Minibinder substitutions against a Burkholderia HNH endonuclease family protein

The binder covered a surface of exposed strands, neighbouring helices and connecting loops on an HNH endonuclease family protein from Burkholderia. The target sequence may represent only one domain of that protein. All structures and binding changes described here were predicted by computation, and none was observed in an experiment.

Target sequence: MSRLTKAQREQVRQMFGGRCAYCGTELAQRWHVDHVDPVVRAVETKRAEGGQWRLVGGPPRHPERDVESNWMPSCPPCNISKGQMSLEQWRRWLAGHVASLNAYHPIYRLAKCYGLVQETGASVVFHFERVAARAVLSGAVQ

Starting binder, 83 residues: GLRVKVTIEKDDDDSEYSIIVDISDDDNDLDDDAINYIVDKVVDKIAEHPGRVTTIDLTFNNYSDDMEEEILELLEELKNFFQ

The two are predicted to dock like this:
Amino acid sequence: MSRLTKAQREQVRQMFGGRCAYCGTELAQRWHVDHVDPVVRAVETKRAEGGQWRLVGGPPRHPERDVESNWMPSCPPCNISKGQMSLEQWRRWLAGHVASLNAYHPIYRLAKCYGLVQETGASVVFHFERVAARAVLSGAVQ
Amino acid sequence: GLRVKVTIEKDDDDSEYSIIVDISDDDNDLDDDAINYIVDKVVDKIAEHPGRVTTIDLTFNNYSDDMEEEILELLEELKNFFQ
């Protein structure tokens, strides 16, 4: 896997004006270069005695995906939660959080019951998708 | 019930860390809901630390051989968090 130069890393950070490509929040000092289409690391499973298991990360299965067209700036929460999922797998996972909150989090159900939160039914739309859509509406792209 | 403890090692100043997961399931019933709960606890802990995960260590304190299939399913879910 190739290592980004300092200049390359800064170019990635500035792709969306110092914002996360996914959620659009301003990037802090700690941020990640994400592979939109993941390189998918081989993960070795090791078993020890008595109910002990270890996962050990290894080399990427798709090192050819480490190219500039596949790099995005991401904040830690987005980068970590996406992990090695495809973009569409991650979109579905994000969209499922409301069901999980209702199933496992009584405090969320109470907040909803008392009108402190409302479920909008909104689709997950990433910041880079919104930027692309704005460019089309402005007539900058065919 | 199901009790899950997630901790991080070597997370203070390094860009890489290990996650340690201790799982106790008195009912020996590691169903899909339990797997999702464990995964959510791991995600919450990972979100607290910006570094890269290099290992995940799991201990099942009330382990029995008939849990192996469910444990393997959980392990497959956790592999998604290696970057």

In the starting model, the binder's third strand paired with the target strand carrying Trp53 and Leu55. The binder's second helix lay over those same side chains, while its first helix reached the target's Ile80, Trp93 and Tyr104. Each trial was made on the best design so far, called the reference, and compared with it.

Trial 1 was L72I, and the predicted call was no difference. Leu72, in the binder's second helix, had packed against the target's Trp53, whereas isoleucine made no lasting contact with the target. That contact appeared dispensable, perhaps because other binder residues also covered the ring. The starting design remained the reference.

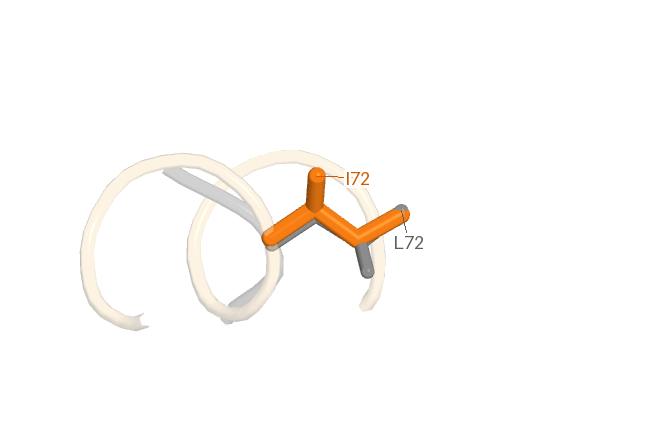
L72I, with the old binder laid onto the new pose and no target residue near enough to draw; close-ups show the old side chain in gray, the new one in orange and target residues in blue. In every panel, a dashed line is a polar contact in that particular model; the description keeps to bonds found in a majority of the models.

Trial 2 introduced A47I+F82V, and the computed effect was favorable for binding. Ala47, in the binder's first helix, had only grazed the target's Ile80, while the larger isoleucine packed against both Pro77 and Ile80. Near the binder's C terminus, Val82 kept the phenylalanine's contacts with the target's Val43 and Leu55, but gave up Gly57 and a backbone hydrogen bond to Gln84. Packing on the target's Trp53 also shifted, with binder Leu58 and Tyr63 joining and Phe60, Glu68 and Leu72 leaving. Better hydrophobic coverage may have helped, but neither substitution was tested alone. The pair was carried forward in the new reference.

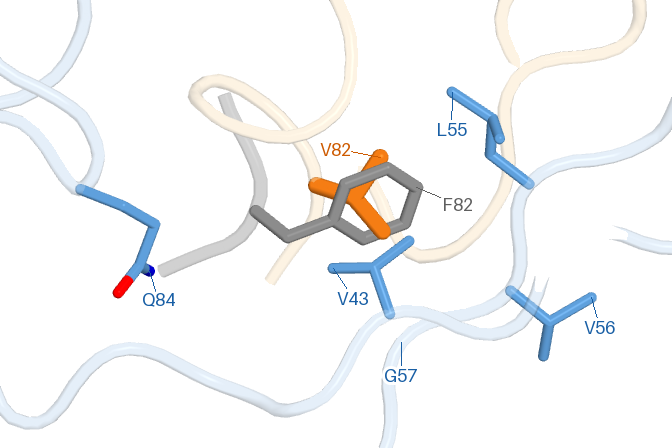
F82V beside target Val43, Leu55, Val56, Gly57 and Gln84.

With L58R in trial 3, the modelled complex seemed far more loosely bound. Leu58, in the binder's third strand, had both paired its backbone with the target's Trp53 and packed against it. The arginine variant could not be placed reliably on the target. A long, charged side chain probably suited this hydrophobic site poorly, and Leu58 was kept.

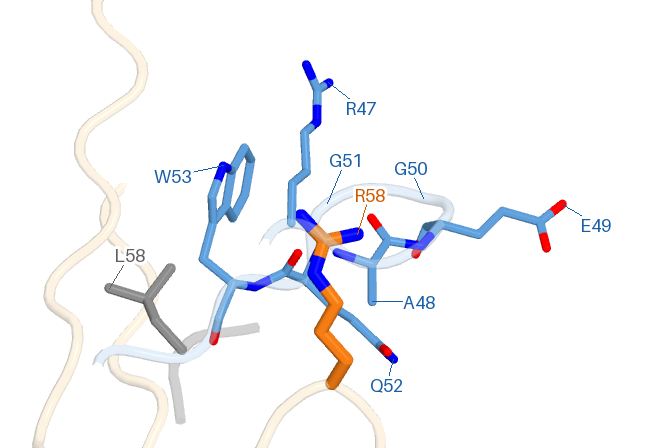
L58R laid onto the earlier design's pose, with target Arg47 through Trp53.

Trial 4 put L78K in the binder, giving what was predicted to be a far poorer binder than the reference. Leu78, in the second helix, had only brushed the target's Leu55, yet lysine left the complex without a dependable binding position. So light a contact did not explain the loss. The leucine may have supported the packing of the binder itself, and it stayed.

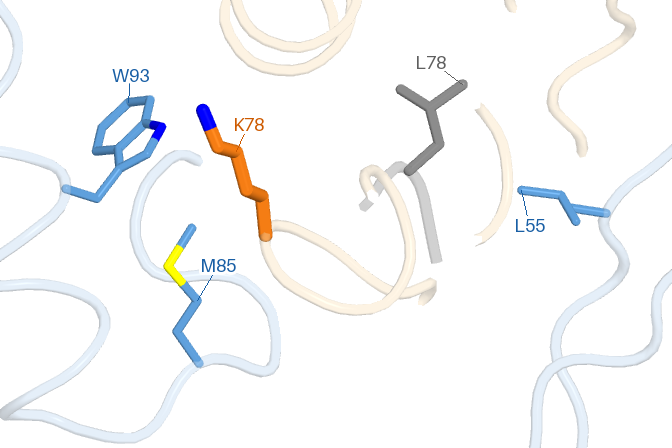
L78K laid onto the earlier design's pose, near target Leu55, Met85 and Trp93.

In the F60M variant of trial 5, predicted recognition of the target was better. Phenylalanine and methionine, in the binder's third strand, made the same backbone hydrogen bond with the target's Gly51, so the contacts did not account for the gain. The flexible methionine may have fitted more easily at this end of the strand pairing. F60M joined the reference.

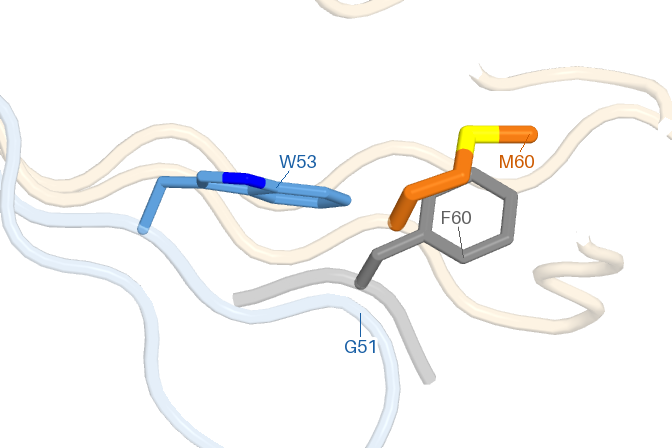
F60M beside target Gly51 and Trp53.

Trial 6 suggested that N80Q may render the binder less potent at binding the target than the reference. Asn80, late in the binder's second helix, had made a backbone hydrogen bond with the target's Gln84 and packed against Met85. Glutamine kept both and added a hydrogen bond to the Met85 backbone. The extra bond brought no predicted benefit, possibly because the longer side chain fitted less comfortably against this loop. Asn80 was retained.

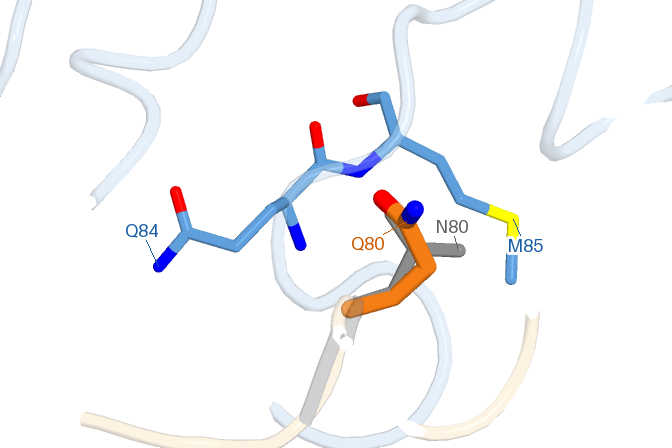
N80Q beside target Gln84 and Met85.

For F81Y in trial 7, the computed call was no difference. Phe81, at the end of the binder's second helix, had rested on the target's Ser81 and Met85. Tyrosine packed on Ser81 and Gly83 and formed a hydrogen bond to the Ser81 backbone. Elsewhere, binder Val82 reached the target's Val56, and binder Glu68 lost its salt bridge to Arg47. The gains and losses appeared to balance, and the reference was unchanged.

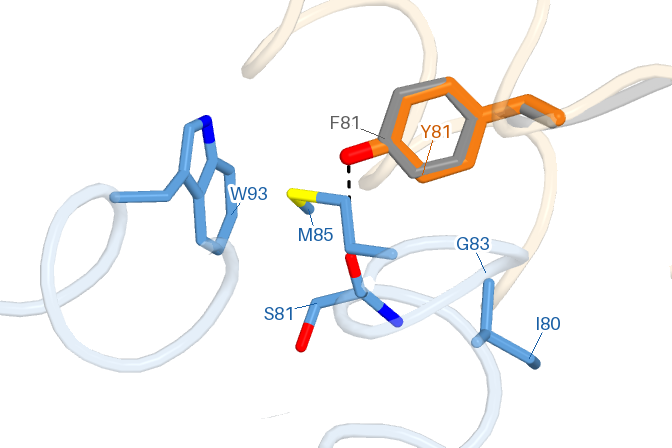
F81Y among target Ile80, Ser81, Gly83, Met85 and Trp93.

The L2M substitution in trial 8 was predicted to be neutral for binding. Leu2, in the binder's first strand, had packed against the target's Tyr104, which methionine only skimmed. Close packing from this position seemed to matter little, and the substitution was not taken up.

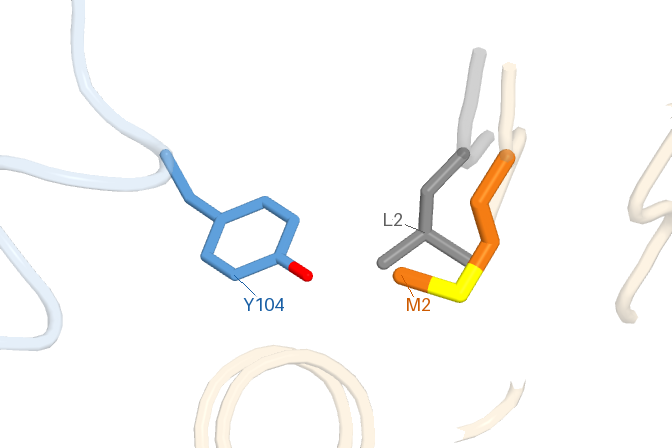
L2M beside target Tyr104.

With L78F in trial 9, the complex seemed far more loosely bound in the prediction. The binder's light contact between Leu78 and target Leu55 again gave way to a model with no reliable placement. Since an aromatic ring fared as poorly as lysine had, hydrophobicity alone was apparently insufficient, and the site probably needed the size and shape of leucine. The reference stood.

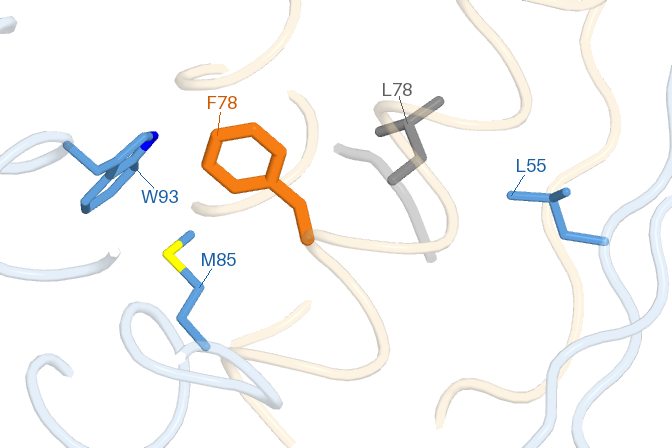
L78F laid onto the earlier design's pose, near target Leu55, Met85 and Trp93.

Trial 10 placed D31E+V82Q in the binder, which was expected to bind far more poorly than the reference. Both positions lay in binder loops, where Asp31 had hydrogen-bonded to the target's Tyr104 and Val82 had packed on its Val43 and Leu55. The variant settled into no trustworthy arrangement with the target. A polar glutamine on that hydrophobic patch was a plausible cause, but its effect could not be separated from that of lengthening Asp31. Both substitutions were dropped.

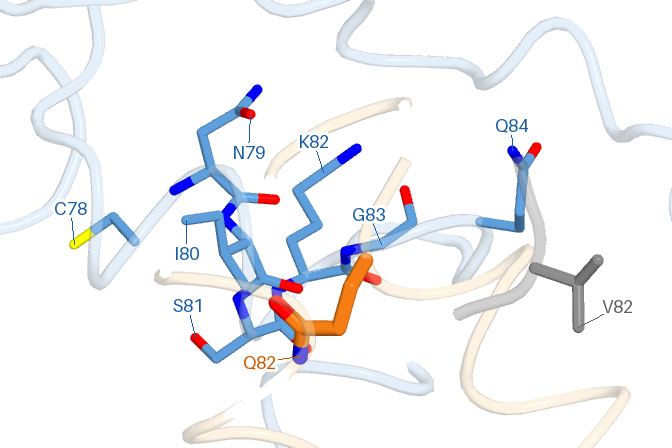
V82Q laid onto the earlier design's pose, with target Cys78 through Gln84.

In the L58A variant of trial 11, modelled recognition of the target was far poorer. Alanine kept neither the leucine's packing on the target's Trp53 nor its backbone hydrogen bond. The losses spread, as binder Val43 left target Trp93, binder Thr55 left Val56 and binder Phe81 left Met85. Together with the arginine result, this suggested that a sizeable hydrophobic side chain helped hold the paired strand in place. Leu58 stayed.

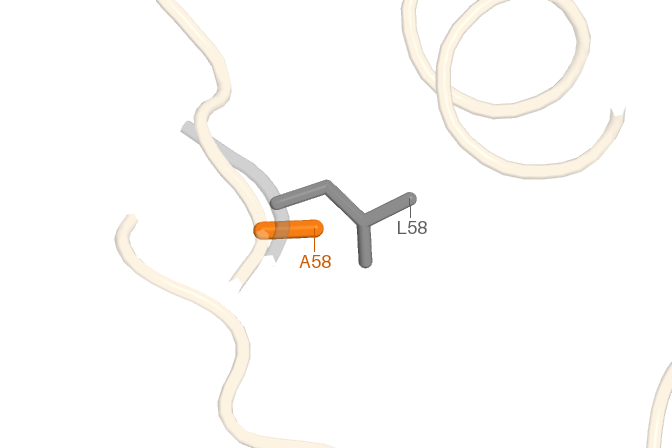
L58A, with the old binder laid onto the new pose and no target residue near enough to draw.

Trial 12 predicted that D40E may make the binder more potent at binding the target. Asp40, in the binder's first helix, had hydrogen-bonded to the target's His97. Glutamate kept that bond, added one to Ser100 and packed against Trp93 and His97, so its extra methylene probably supplied useful reach along the target helix. Binder Asn36 also gained a hydrogen bond to Trp93, and binder Val82 met Val56. The gain came even though binder Asp33 left the target's Ala103 and Tyr104, and binder Glu68 lost its salt bridge to Arg47. D40E became part of the reference.

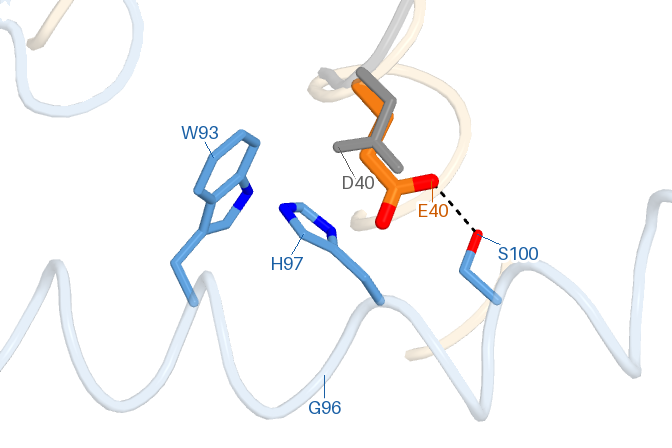
D40E beside target Trp93, Gly96, His97 and Ser100.

Trial 13 was N80W, and the predicted call was worse. Tryptophan preserved the binder asparagine's backbone bond to the target's Gln84 and its packing on Gln84 and Met85, and it also reached Gln89. However, binder Glu40 no longer packed on the target's Trp93. As with glutamine, a larger residue added contact without predicted benefit, perhaps by disturbing how the binder sat. Asn80 was kept.

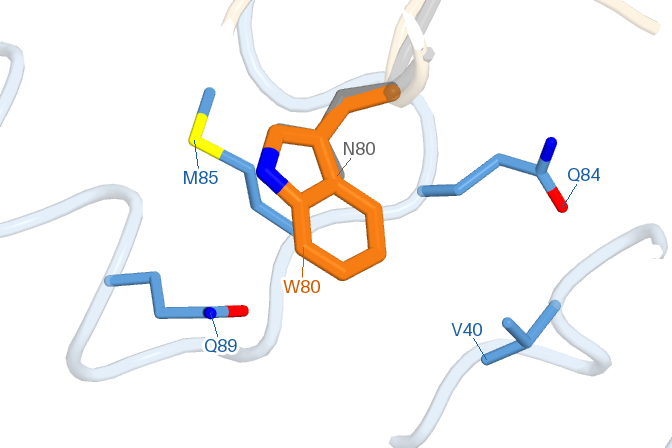
N80W among target Val40, Gln84, Met85 and Gln89.

In trial 14, N28G had a neutral computed effect on binding. Neither asparagine nor glycine in this binder loop made a persistent contact with the target, which was consistent with the unchanged outcome. The reference remained as it was.

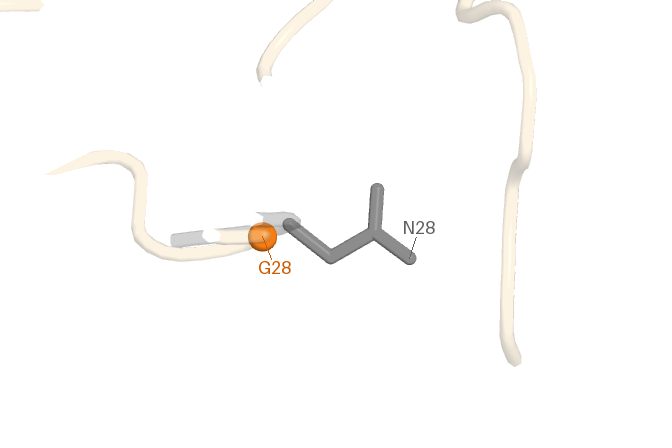
N28G, with no target residue near enough to draw.

With T55I+L58V in trial 15, the modelled complex seemed far more loosely bound. In the binder's third strand, Thr55 had packed on the target's Val56, and Leu58 had paired with and packed on Trp53. No reliable binding position emerged for the variant. Both new residues generally suit strands, but valine is shorter than leucine and may have left a gap, as alanine probably did. A contribution from T55I could not be excluded, and neither was adopted.

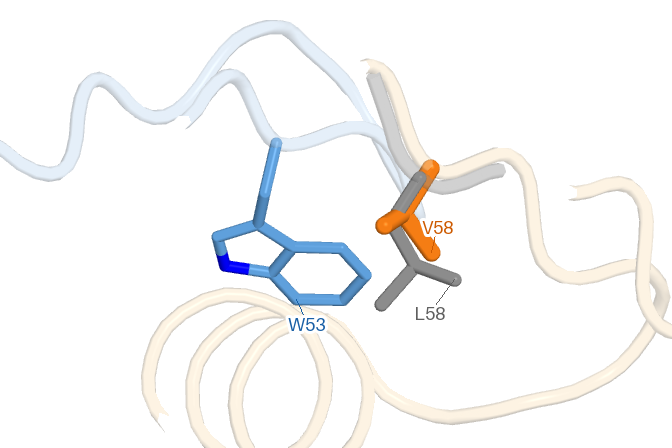
L58V laid onto the earlier design's pose, beside target Trp53.

Trial 16 put V43M in the binder, making it a far poorer predicted binder than the reference. Methionine touched the same target residues as valine had from the first helix, Ser81 and Trp93. Around it, binder Asn36 and Glu40 lost their contacts with Trp93, and binder Pro50 left the target's Arg30. New polar contacts from binder Tyr63 and Glu68 to the target's Arg47 did not compensate. The longer side chain may have pushed the helix out of position, and the valine was retained.

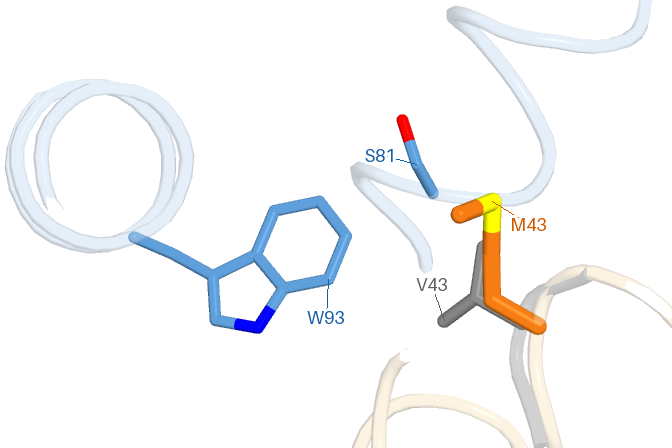
V43M beside target Ser81 and Trp93.

In the L75K variant of trial 17, computed recognition of the target was poorer. Leu75, in the binder's second helix, had spanned the target's Trp53 and Leu55. Lysine kept only Trp53, and binder Val82 also lost its hold on target Val43. The aliphatic stem of lysine could probably lie along the ring, but its charged tip seemed ill suited to the hydrophobic patch. Leu75 stayed.

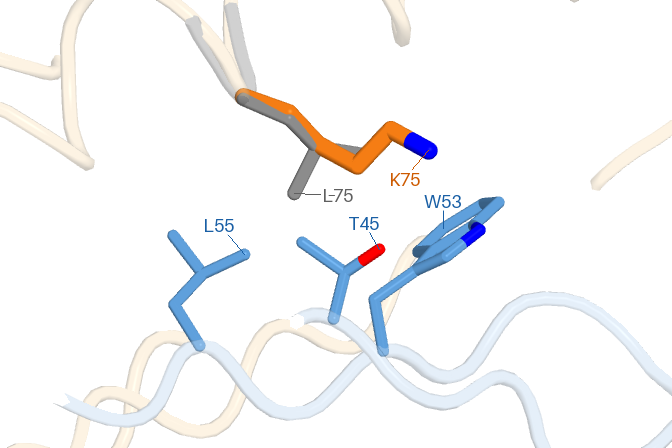
L75K among target Thr45, Trp53 and Leu55.

Trial 18 indicated that N80Q+V82I may leave the binder less potent at binding the target than the reference. Binder Gln80 kept the backbone bond to the target's Gln84 and the packing on Met85, but no longer packed on Gln84. Binder Ile82 held the target's Val43 and Leu55 and traded Val56 for a backbone hydrogen bond to Gln84. Binder Lys79 gained a hydrogen bond to Thr45, while binder Asn36 and Glu40 lost contacts with Trp93 and binder Tyr37 left His105. N80Q had already been unfavorable alone on an earlier reference, so the role of V82I remained uncertain. Neither was kept.

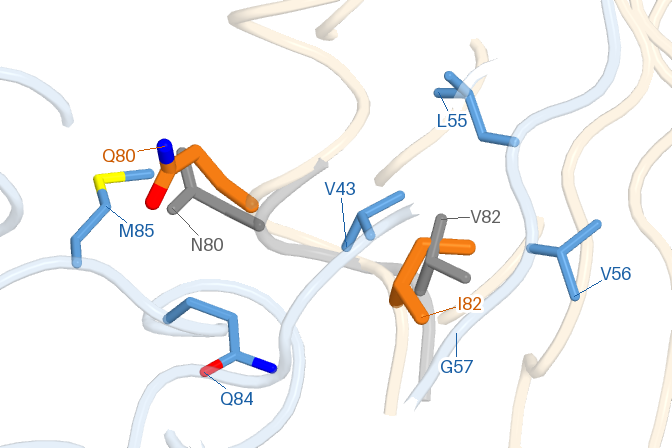
N80Q+V82I among target Val43, Leu55, Val56, Gly57, Gln84 and Met85.

The best design overall was the one from trial 12, carrying D40E+A47I+F60M+F82V. It was predicted to bind far better than the starting design, and its interface was modelled with confidence.

Final binder: GLRVKVTIEKDDDDSEYSIIVDISDDDNDLDDDAINYIVEKVVDKIIEHPGRVTTIDLTMNNYSDDMEEEILELLEELKNFVQ

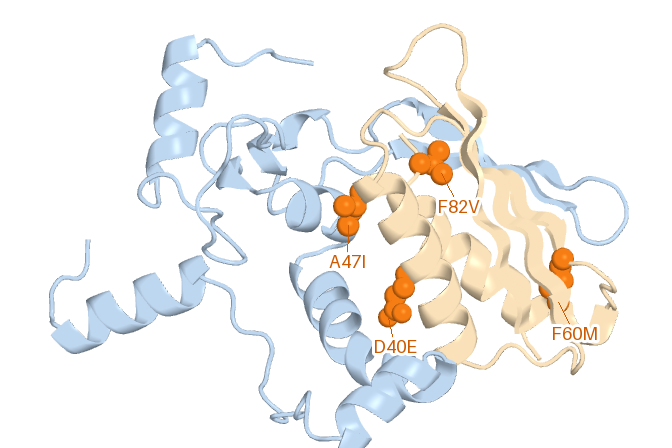
The whole final complex, with the target in pale blue, the binder in pale orange and the side chains that differ from the start as orange spheres.

The predictions favored a binder that paired its third strand with the target's Gly51 to Gly57 and covered the target's Trp53, Leu55 and Val43 with hydrophobic side chains. On the binder, that meant leucine at positions 58 and 75, a nonpolar residue such as valine at 82, and methionine over phenylalanine at 60. Leucine was also preferred at 78, despite its slight contact with the target. Along the binder's first helix, the predictions favored Glu40 reaching the target's Trp93, His97 and Ser100, and a compact Val43 against Ser81 and Trp93. Binder Ile47 covered the target's Pro77 and Ile80, although its benefit was seen only together with Val82. A small Asn80 best suited the target loop at Gln84 and Met85.

The predictions argued against positive charge at binder positions 58, 75 and 78, against shrinking Leu58, and against larger side chains at 43, 78 and 80, even where these added contacts. The substitutions tried at binder positions 2, 28, 72 and 81 were tolerated but brought no predicted gain.